Designing an antibody Fv against the cation-independent mannose-6-phosphate receptor

The target is a domain of the bovine cation-independent mannose-6-phosphate receptor: LLCGVSDGKQRFDLSALARHSELEQNWEAVDGSQREAEKKHFFINICHRVLQTGQARGCPEDAAVCAVDKNGSKNLGRFISSPTREKGNIQLSYSDGDECGGGQKIITNITLMCKPGDLESAPVLTTSRADGCFYEFEWRTAAACVL

The starting Fv, numbered sequentially along each chain: VH: QVQLVQSGAEVKKPGASVKVSCKAFGYTFTGYYLHWVRQAPGQGLEWVGWINPNSGGTNYAQKFKGRVTMTRDTSISTAYMELSRLRSDDTAVYYCARDEGYSYGFFDYWGQGTMVTVSS VL: DIQMTQSPSSVSASVGDRVTIACRASQSISSYLNWYQQRPGKAPQLLIYAASSLQSGVPSRFSGSGSGTDFTLTINSLQPEDFATYYCQQSYRIPETFGGGTKLEIK

In silico complex, binder last:
């Protein structure tokens, strides 16, 4: 597995967003459409499983995205595919998450968009499908810029 | 008023099992993790594990895996901790404690404690 | 496992004194550090969560500070009811662990 992508002319490397040490923190997003006590917290890593620390300490071991709410911790997808180029952006597709009904497993897509000079921005939840089987985040970051 | 009420004291022989109950009042039982923490006489606090009352999912400290089982009955808002193959060093007060929210990890309400004495 | 070391193990002080209790983690726990008071024969009660946040109903003479590995509980203007044992606890990694306790004796 690679933490980058090349299209023959341009190279991209997302490694700066990866969190490997328990001294670091997972990236985080919150579903603000929920009531306070019902809010779903998302813990996200790039090209790596989430760190099992803090509110994420009970997350499944192999989750690359983990949701934590009143129902516990859920695996929203694993890092088992390399990033791809998608219409000028970079897409990470985390798949093979927890079961979500009908034999389906949760998938999470992260679309990373180049924003020069901004390495410390955060992912934003843009889609949460009603059946709980699909999540989409967008992330504007310098890490998504061509090398 | 949030309250956790535990079952009464138990005296057991080595090798037996004990099951301690913790009944919740005054809040939505399935909305908060419950932890079990024990305290041997004159000693400090030791974490045993947690249960998510909504899902039934558990996590145990390694030293108790294989001997502890945490369960709950949501119809009566009650959590249980069963500890098997008891030995004298399991003598302790066993507390249930509510985790504020979903795995935040601080215990805002505690039961009164259940003394378990293991002696020959 | 993350080991939590409290110091001192006991302290004797007078009403009105300022008392500080230290708690050190064996690795960084960010601010996932909580403080509890336990009076003799009673269950612990939460004082401080997230290193410095005061639990509802706890007197303002209690305060917490620190992050990373070194944390402090401070009691300003000690009162007779503060006779108790104090524990820190980390909630950063499983298994959750407690410090060994600090027994506060009031002269």
């Amino acid at each position: 597995l690679l933490c980058g992508v090349s299209d023959g002319k341009q190279r991209f490397d997302l490694s700066a967003l990866a969190r490997h040490s328990e001294l670091e923190q997972n990236w985080e997003a919150v579903d603000g459409s929920q009531r306070e006590a019902e809010k779903k917290h998302f813990f996200i890593n790039i090209c790596h499983r989430v760190l099992q620390t803090g509110q994420a300490r009970g997350c499944p071991e192999d989750a690359a995205v983990c949701a934590v709410d009143k129902n516990g911790s859920k695996n929203l997808g694993r890092f088992i595919s390399s990033p791809t180029r998608e219409k000028g952006n970079i897409q990470l597709s985390y798949s093979d998450g927890d079961e979500c009904g009908g034999g389906q497993k949760i998938i999470t897509n992260i679309t990373l968009m180049c924003k020069p000079g901004d390495l410390e921005s955060a992912p934003v939840l843009t889609t949460s499908r009603a059946d709980g089987c699909f999540y989409e985040f967008e992330w504007r970051t310098a890490a998504a810029c061509v090398l | 008023q949030v309250q956790l009420v535990q079952s009464g004291a138990e005296v057991k022989k080595p090798g037996a099992s004990v099951k301690v109950s913790c009944k919740a009042f005054g809040y939505t039982f399935t909305g908060y993790y419950l932890h079990w923490v024990r305290q041997a006489p004159g000693q400090g606090l030791e974490w045993v594990g947690w249960i998510n009352p909504n899902s039934g999912g558990t996590n145990y400290a390694q030293k108790f895996k294989g001997r502890v089982t945490m369960t709950r009955d949501t119809s009566i808002s009650t959590a249980y901790m069963e500890l098997s193959r008891l030995r004298s060093d399991d003598t302790a007060v066993y507390y249930c404690a509510r985790d504020e929210g979903y795995s935040y990890g601080f215990f805002d309400y505690w039961g009164q404690g259940t003394m378990v004495t293991v002696s020959s | 496992d993350i080991q939590m070391t409290q110091s001192p193990s006991s302290v004797s002080a007078s009403v009105g004194d300022r008392v500080t209790i230290a708690c050190r983690a064996s690795q960084s726990i960010s601010s996932y550090l909580n403080w509890y008071q336990q009076r003799p024969g009673k269950a612990p009660q939460l004082l401080i969560y997230a290193a410095s946040s005061l639990q509802s109903g706890v007197p303002s003479r209690f305060s917490g500070s620190g992050s990373g590995t070194d944390f402090t509980l401070t009691i300003n203007s000690l009162q007779p009811e503060d006779f108790a044992t104090y524990y820190c606890q980390q909630s950063y990694r499983i298994p959750e662990t407690f410090g060994g306790g600090t027994k506060l004796e009031i002269k």

Every structure and outcome here is a computed prediction, and none comes from measurement.

Does VH G31D with VL I94F/E96Y leave the affinity of the starting design intact?

Prediction: No, affinity drops sharply. Originally, VL Ile94 lies against target Arg57, VL Glu96 forms a salt bridge with that arginine, and VH Gly31 has no steady partner. The variant has no reliable pose, so the loss cannot be traced to one change. The starting design remains the template, the best design so far, on which each variant is built.

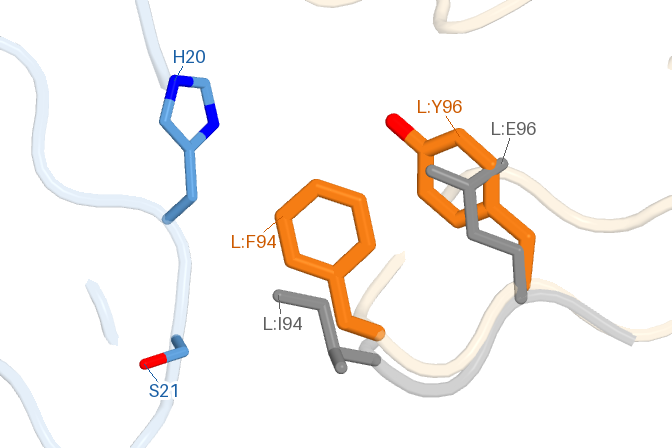
VL I94F/E96Y near target His20 and Ser21, with the old binder laid onto the new pose, old side chains gray, new ones orange and target residues blue. In every panel, a dashed line is a polar contact in that particular model; the discussion ignores those that don't recur across predictions.

Is binding better after VH G31D with VL I94W/E96Y, or not?

Prediction: It is far worse. Tryptophan in place of phenylalanine at VL 94 still yields no dependable pose. Two partners of target Arg57 are again replaced together, which may disturb the fit around it.

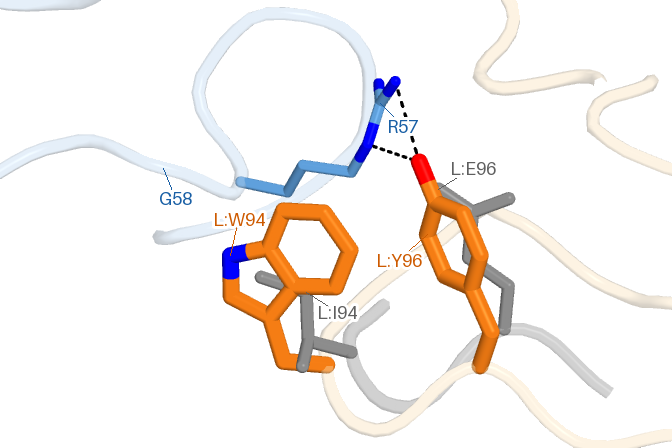
VL I94W/E96Y with target Arg57 and Gly58.

Does VH G105D with VL E96Y weaken the interaction with the target?

Prediction: Yes, it weakens it greatly. VH Gly105, which only grazes target Arg57, acquires a charged side chain as VL 96 gives up its salt bridge. An acid at VH 105 apparently cannot stand in for that bridge, though the pose is too uncertain to show why.

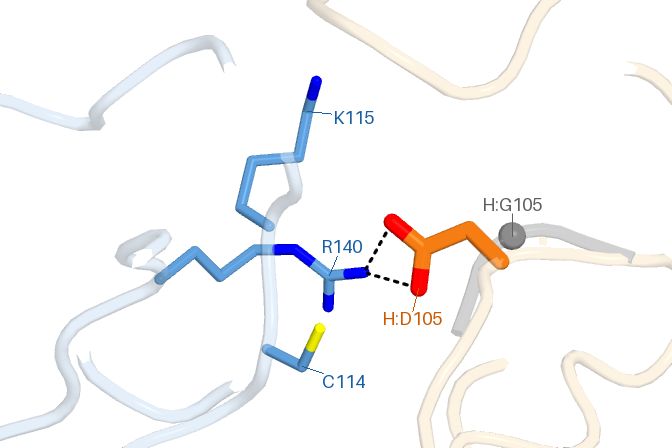
VH G105D with target Cys114, Lys115 and Arg140, the old binder overlaid on the new pose.

Is the variant carrying VH Y104E and VL E96Y a stronger or weaker binder than the template?

Prediction: Much weaker. It removes both the VH ring resting on target Gln55 and the VL acid paired with target Arg57, and no clear pose emerges. Every variant so far shares VL E96Y, but none isolates it.

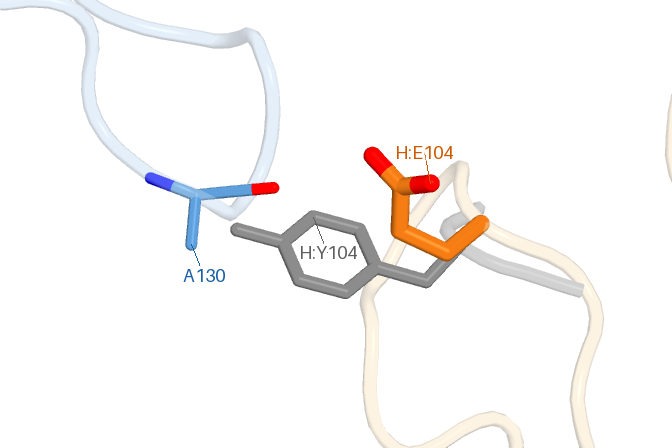
VH Y104E with target Ala130, the old binder overlaid on the new pose.

True or false: VH G101W would cost the binder some of its binding.

Prediction: True, binding is lost. VH Gly101, in CDR-H3, has no lasting contact to give up, and the tryptophan variant cannot be placed with confidence. The contacts do not explain this result.

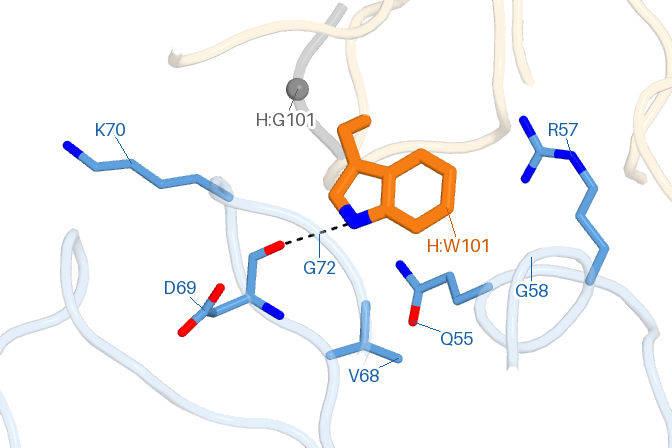
VH G101W with target Arg57, Val68, Asp69 and Lys70, the old binder overlaid on the new pose.

Does VH D99E/G101W leave the binder's affinity intact?

Prediction: No, affinity actually increases. VH Asp99 hardly reaches target Arg57, whereas glutamate, one methylene longer, forms a salt bridge with it. VH Trp101 now spreads over target His41, Val68, Asp69 and Lys70. Its neighbour VH Tyr102 leaves the last two for target His41, Phe43 and Gln55, while VH Ser103 loses a hydrogen bond to the target's Gln55 backbone.

Since the tryptophan alone is unfavorable, the new bridge may hold the loop where the large ring can fit. Both changes enter the template.

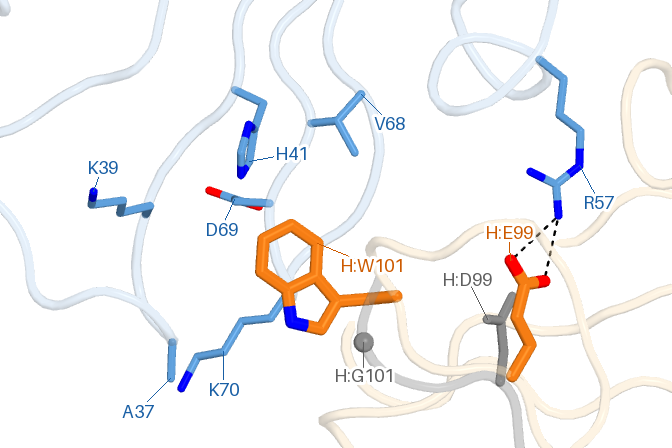
VH D99E/G101W with target His41, Arg57, Val68, Asp69 and Lys70.

Is binding better after VH W101D with VL E96Y, or not?

Prediction: It is probably worse. VH Asp101 keeps none of the tryptophan's packing, while VL Tyr96 trades the salt bridge to target Arg57 for a hydrogen bond and packing. The pose shifts, bringing VH Tyr32 to target Lys70 and separating VH Trp50 from target Arg57. Losing the broad ring at VH 101 is a plausible cause, and the template stays.

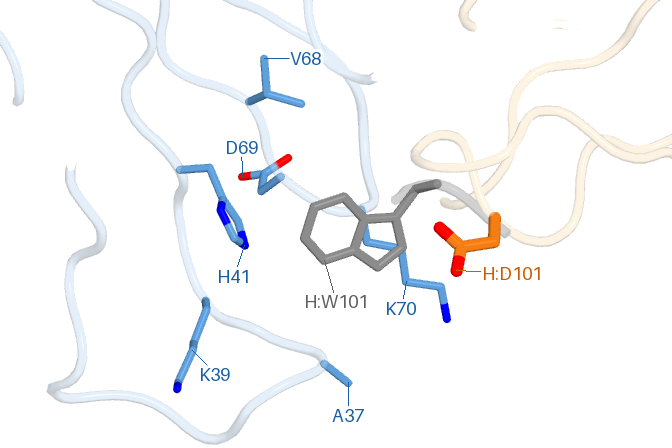
VH W101D with target His41, Val68, Asp69 and Lys70.

Does VH N59R/E100P with VL R93K weaken the interaction?

Prediction: No, the interaction is essentially unaffected. VH Arg59 reaches the backbone of target Gly58 and Cys59 with hydrogen bonds the asparagine lacks. VL Lys93 keeps the salt bridge to target Glu22 but lets go of target Thr53, and VH 100 has no steady contact either way. Some contacts with target Gln55 also disappear, so gains and losses may cancel. These changes are not kept.

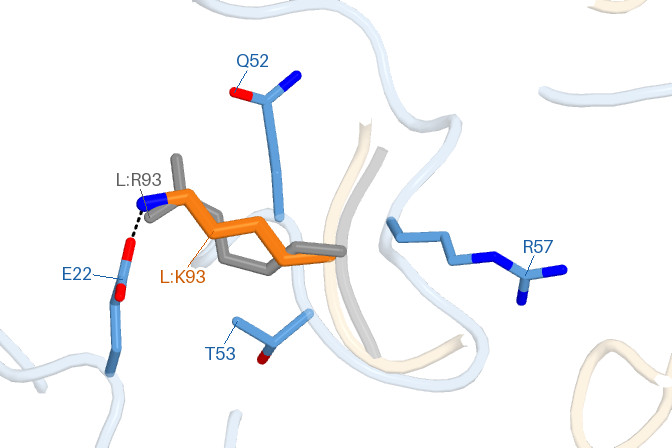
VL R93K with target Glu22, Gln52, Thr53 and Arg57.

Is the variant carrying VH W50M and VL I94E a stronger or weaker binder than the template?

Prediction: Far weaker. In the template, VH Trp50 covers target Arg57 and Gly58, and VL Ile94 also flanks that arginine. The variant has no trustworthy pose, but the result suggests that another acid cannot replace shaped, nonpolar surfaces here.

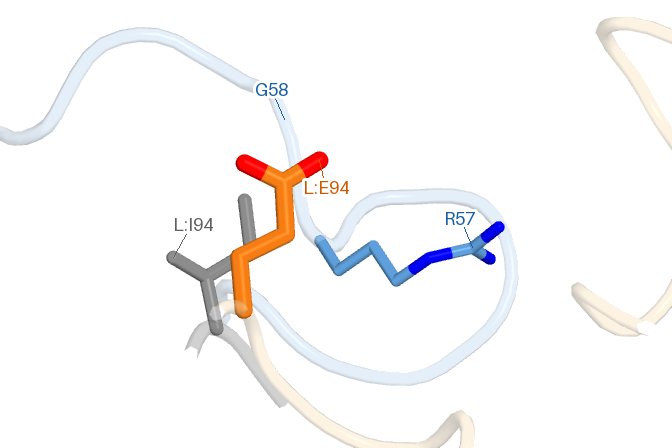
VL I94E with target Arg57 and Gly58.

True or false: VL S28Y/E96Y would cost the binder some of its binding.

Prediction: False; it gains binding. VL Ser28 just brushes target Leu23, whereas tyrosine lies across target Glu22 and Leu23. VL Tyr96 replaces the salt bridge to target Arg57 with a hydrogen bond and ring packing. The VH Ser103 backbone also gains a bond to that arginine, although VH Trp50 loses touch with it.

Tyrosine at VL 96 may be acceptable because VH Glu99 now supplies the countercharge. Neither change can be credited alone, and both join the template.

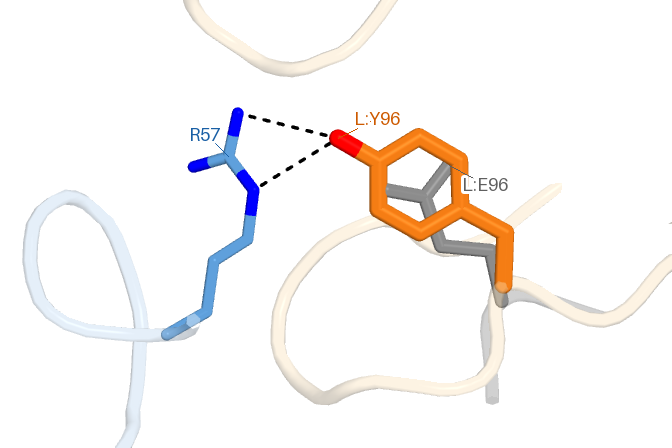
VL E96Y with target Arg57.

Does VH G31D leave the binder's affinity intact?

Prediction: No, affinity in fact rises. Where glycine has no steady partner, VH Asp31 forms a salt bridge with target Lys70, the likely source of the gain. Nearby, target Asn71 exchanges a hydrogen bond with VH Asn54 for contact with VH Asn52. The change is carried forward, showing that a member of a poor combination can help in another setting.

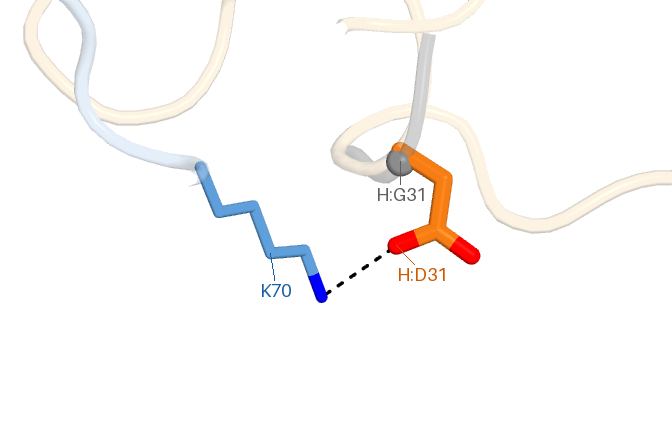
VH G31D with target Lys70.

Is binding better after VH N59Y with VL Y28S/S30R, or not?

Prediction: It is much worse. Returning VL 28 to serine uncovers target Glu22 and Leu23. VL Arg30 picks up a contact with target Gln25, while VH Tyr59, like the asparagine, finds no stable partner. The missing VL ring is the simplest explanation, though the other changes may contribute.

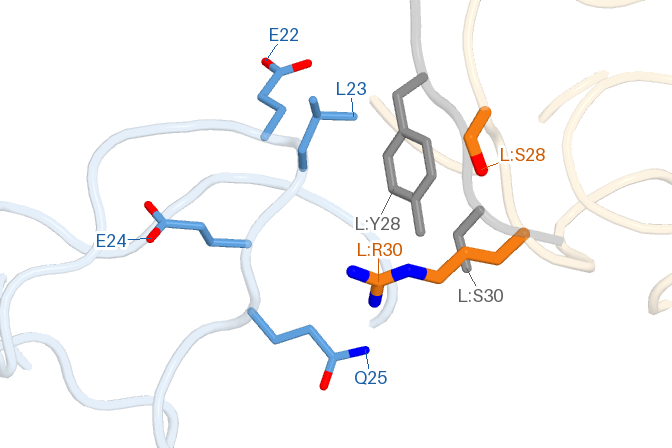
VL Y28S/S30R with target Glu22, Leu23, Glu24 and Gln25.

Does VH E99D/W101A with VL Y28S weaken the interaction?

Prediction: Yes, severely. The acid paired with target Arg57 is shortened, and the rings over target His41 and Leu23 are removed. With no credible pose, the cost cannot be divided among them.

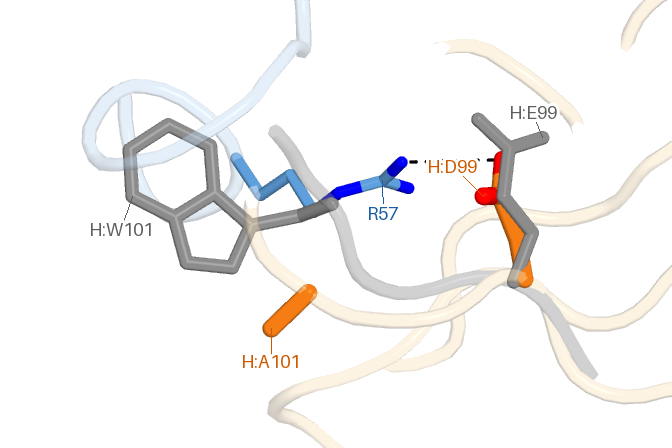
VH E99D/W101A with target Arg57, the old binder overlaid on the new pose.

Is the variant carrying VH E99D/W101Y and VL Y28S a stronger or weaker binder than the template?

Prediction: Weaker by a wide margin. The same contacts are at stake, and the pose is again unresolved. Keeping a smaller aromatic ring at VH 101 seems insufficient when VH Glu99 and VL Tyr28 are also gone.

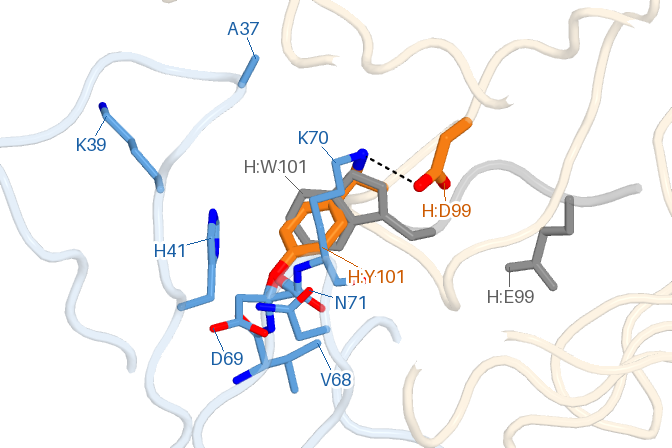
VH E99D/W101Y with target His41, Val68, Asp69 and Lys70.

True or false: VH E100P would cost the binder some of its binding.

Prediction: False; it gains a little. Neither residue steadily touches the target, so contacts offer no explanation. Proline restricts the backbone and might settle the loop between VH Glu99 and Trp101. It becomes part of the template.

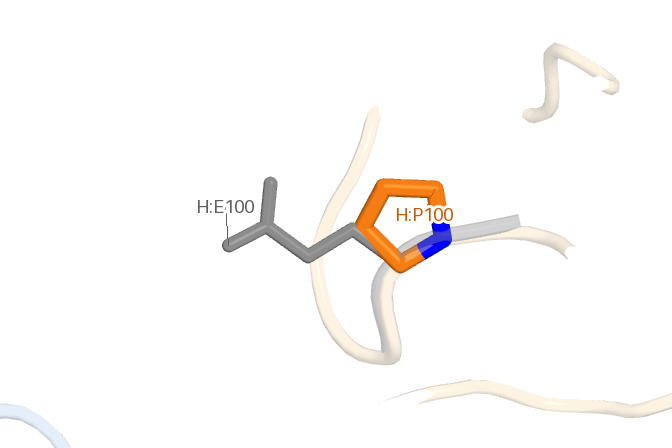
VH E100P, with no target residue close enough to draw.

Does VL Q27A/Y92D leave the binder's affinity intact?

Prediction: Yes, affinity is about the same. VL 27 only skims target Glu22 in either form. VL Asp92 loses the tyrosine's hydrogen bond to the target's Glu22 backbone, but still lies against target Thr53 and keeps its backbone bond to target Gly54, adding another hydrogen bond there. Elsewhere, the VL Tyr28 backbone bonds to target Glu22 and the VH Asp31 salt bridge is lost. The exchanges appear to balance, and the template is unchanged.

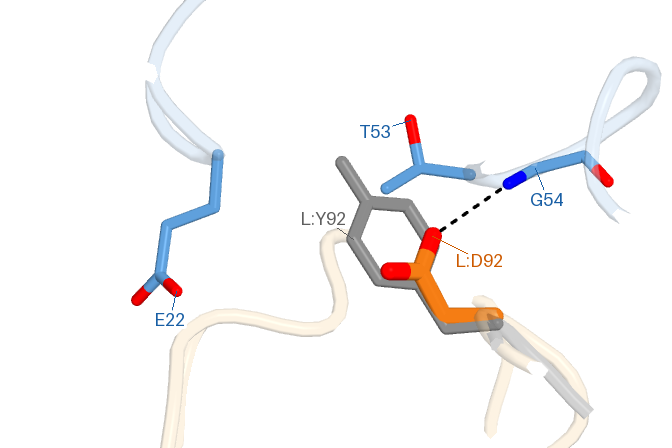
VL Y92D with target Glu22, Thr53 and Gly54.

Is binding better after VL S91D, or not?

Prediction: It is far worse. VL Ser91 holds target Arg57 through its backbone, a bond that needs no acidic side chain. Aspartate may crowd the site or bury an unpaired charge, but there is no reliable pose to confirm either.

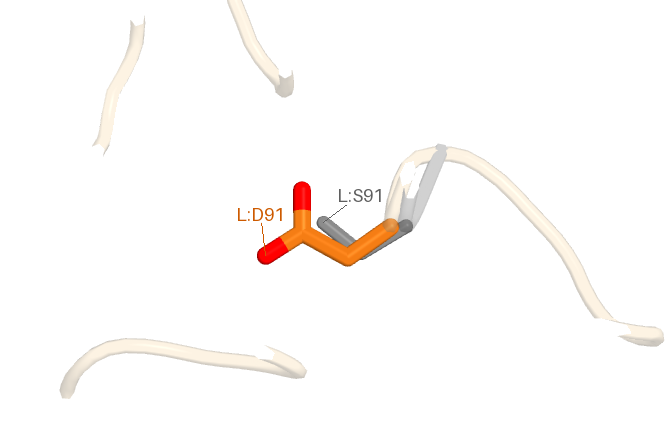
VL S91D, the old binder overlaid on the new pose, with no target residue close enough to draw.

The best design carries VH G31D/D99E/E100P/G101W and VL S28Y/E96Y, and is predicted to bind far better than the start, with a confidently modelled interface: VH: QVQLVQSGAEVKKPGASVKVSCKAFGYTFTDYYLHWVRQAPGQGLEWVGWINPNSGGTNYAQKFKGRVTMTRDTSISTAYMELSRLRSDDTAVYYCAREPWYSYGFFDYWGQGTMVTVSS VL: DIQMTQSPSSVSASVGDRVTIACRASQYISSYLNWYQQRPGKAPQLLIYAASSLQSGVPSRFSGSGSGTDFTLTINSLQPEDFATYYCQQSYRIPYTFGGGTKLEIK

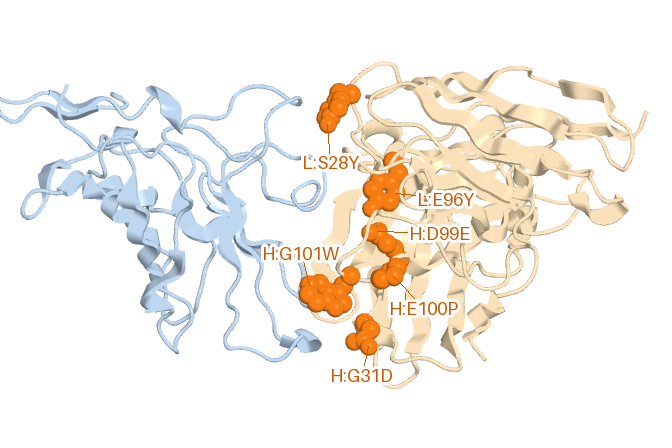
The whole final complex, with the target pale blue, the binder pale orange and side chains that differ from the start as orange spheres.

The predictions favor a binder that surrounds target Arg57. Glutamate at VH 99 supplies the charge, VL Ile94 and Tyr96 provide packing, and the tyrosine and the backbones of VL Ser91 and VH Ser103 add hydrogen bonds. VH Trp50 covers the adjacent target Gly58, while VL 92 holds target Gly54 by its backbone and appears more tolerant of change.

Around this center, they favor tryptophan at VH 101, paired with VH Glu99, which joins VH Tyr102 on the surface around target His41. They also favor tyrosine at VL 28 over target Glu22 and Leu23, aspartate at VH 31 facing target Lys70 and, slightly, proline at VH 100.

They argue against aspartate at VL 91, and against combinations that shrink the rings at VH 101 or VL 28, put an aromatic or acidic residue at VL 94, or remove VL Glu96 without VH Glu99 in place. Most of these preferences come from changes made together, so each is best read in the context of its neighbours.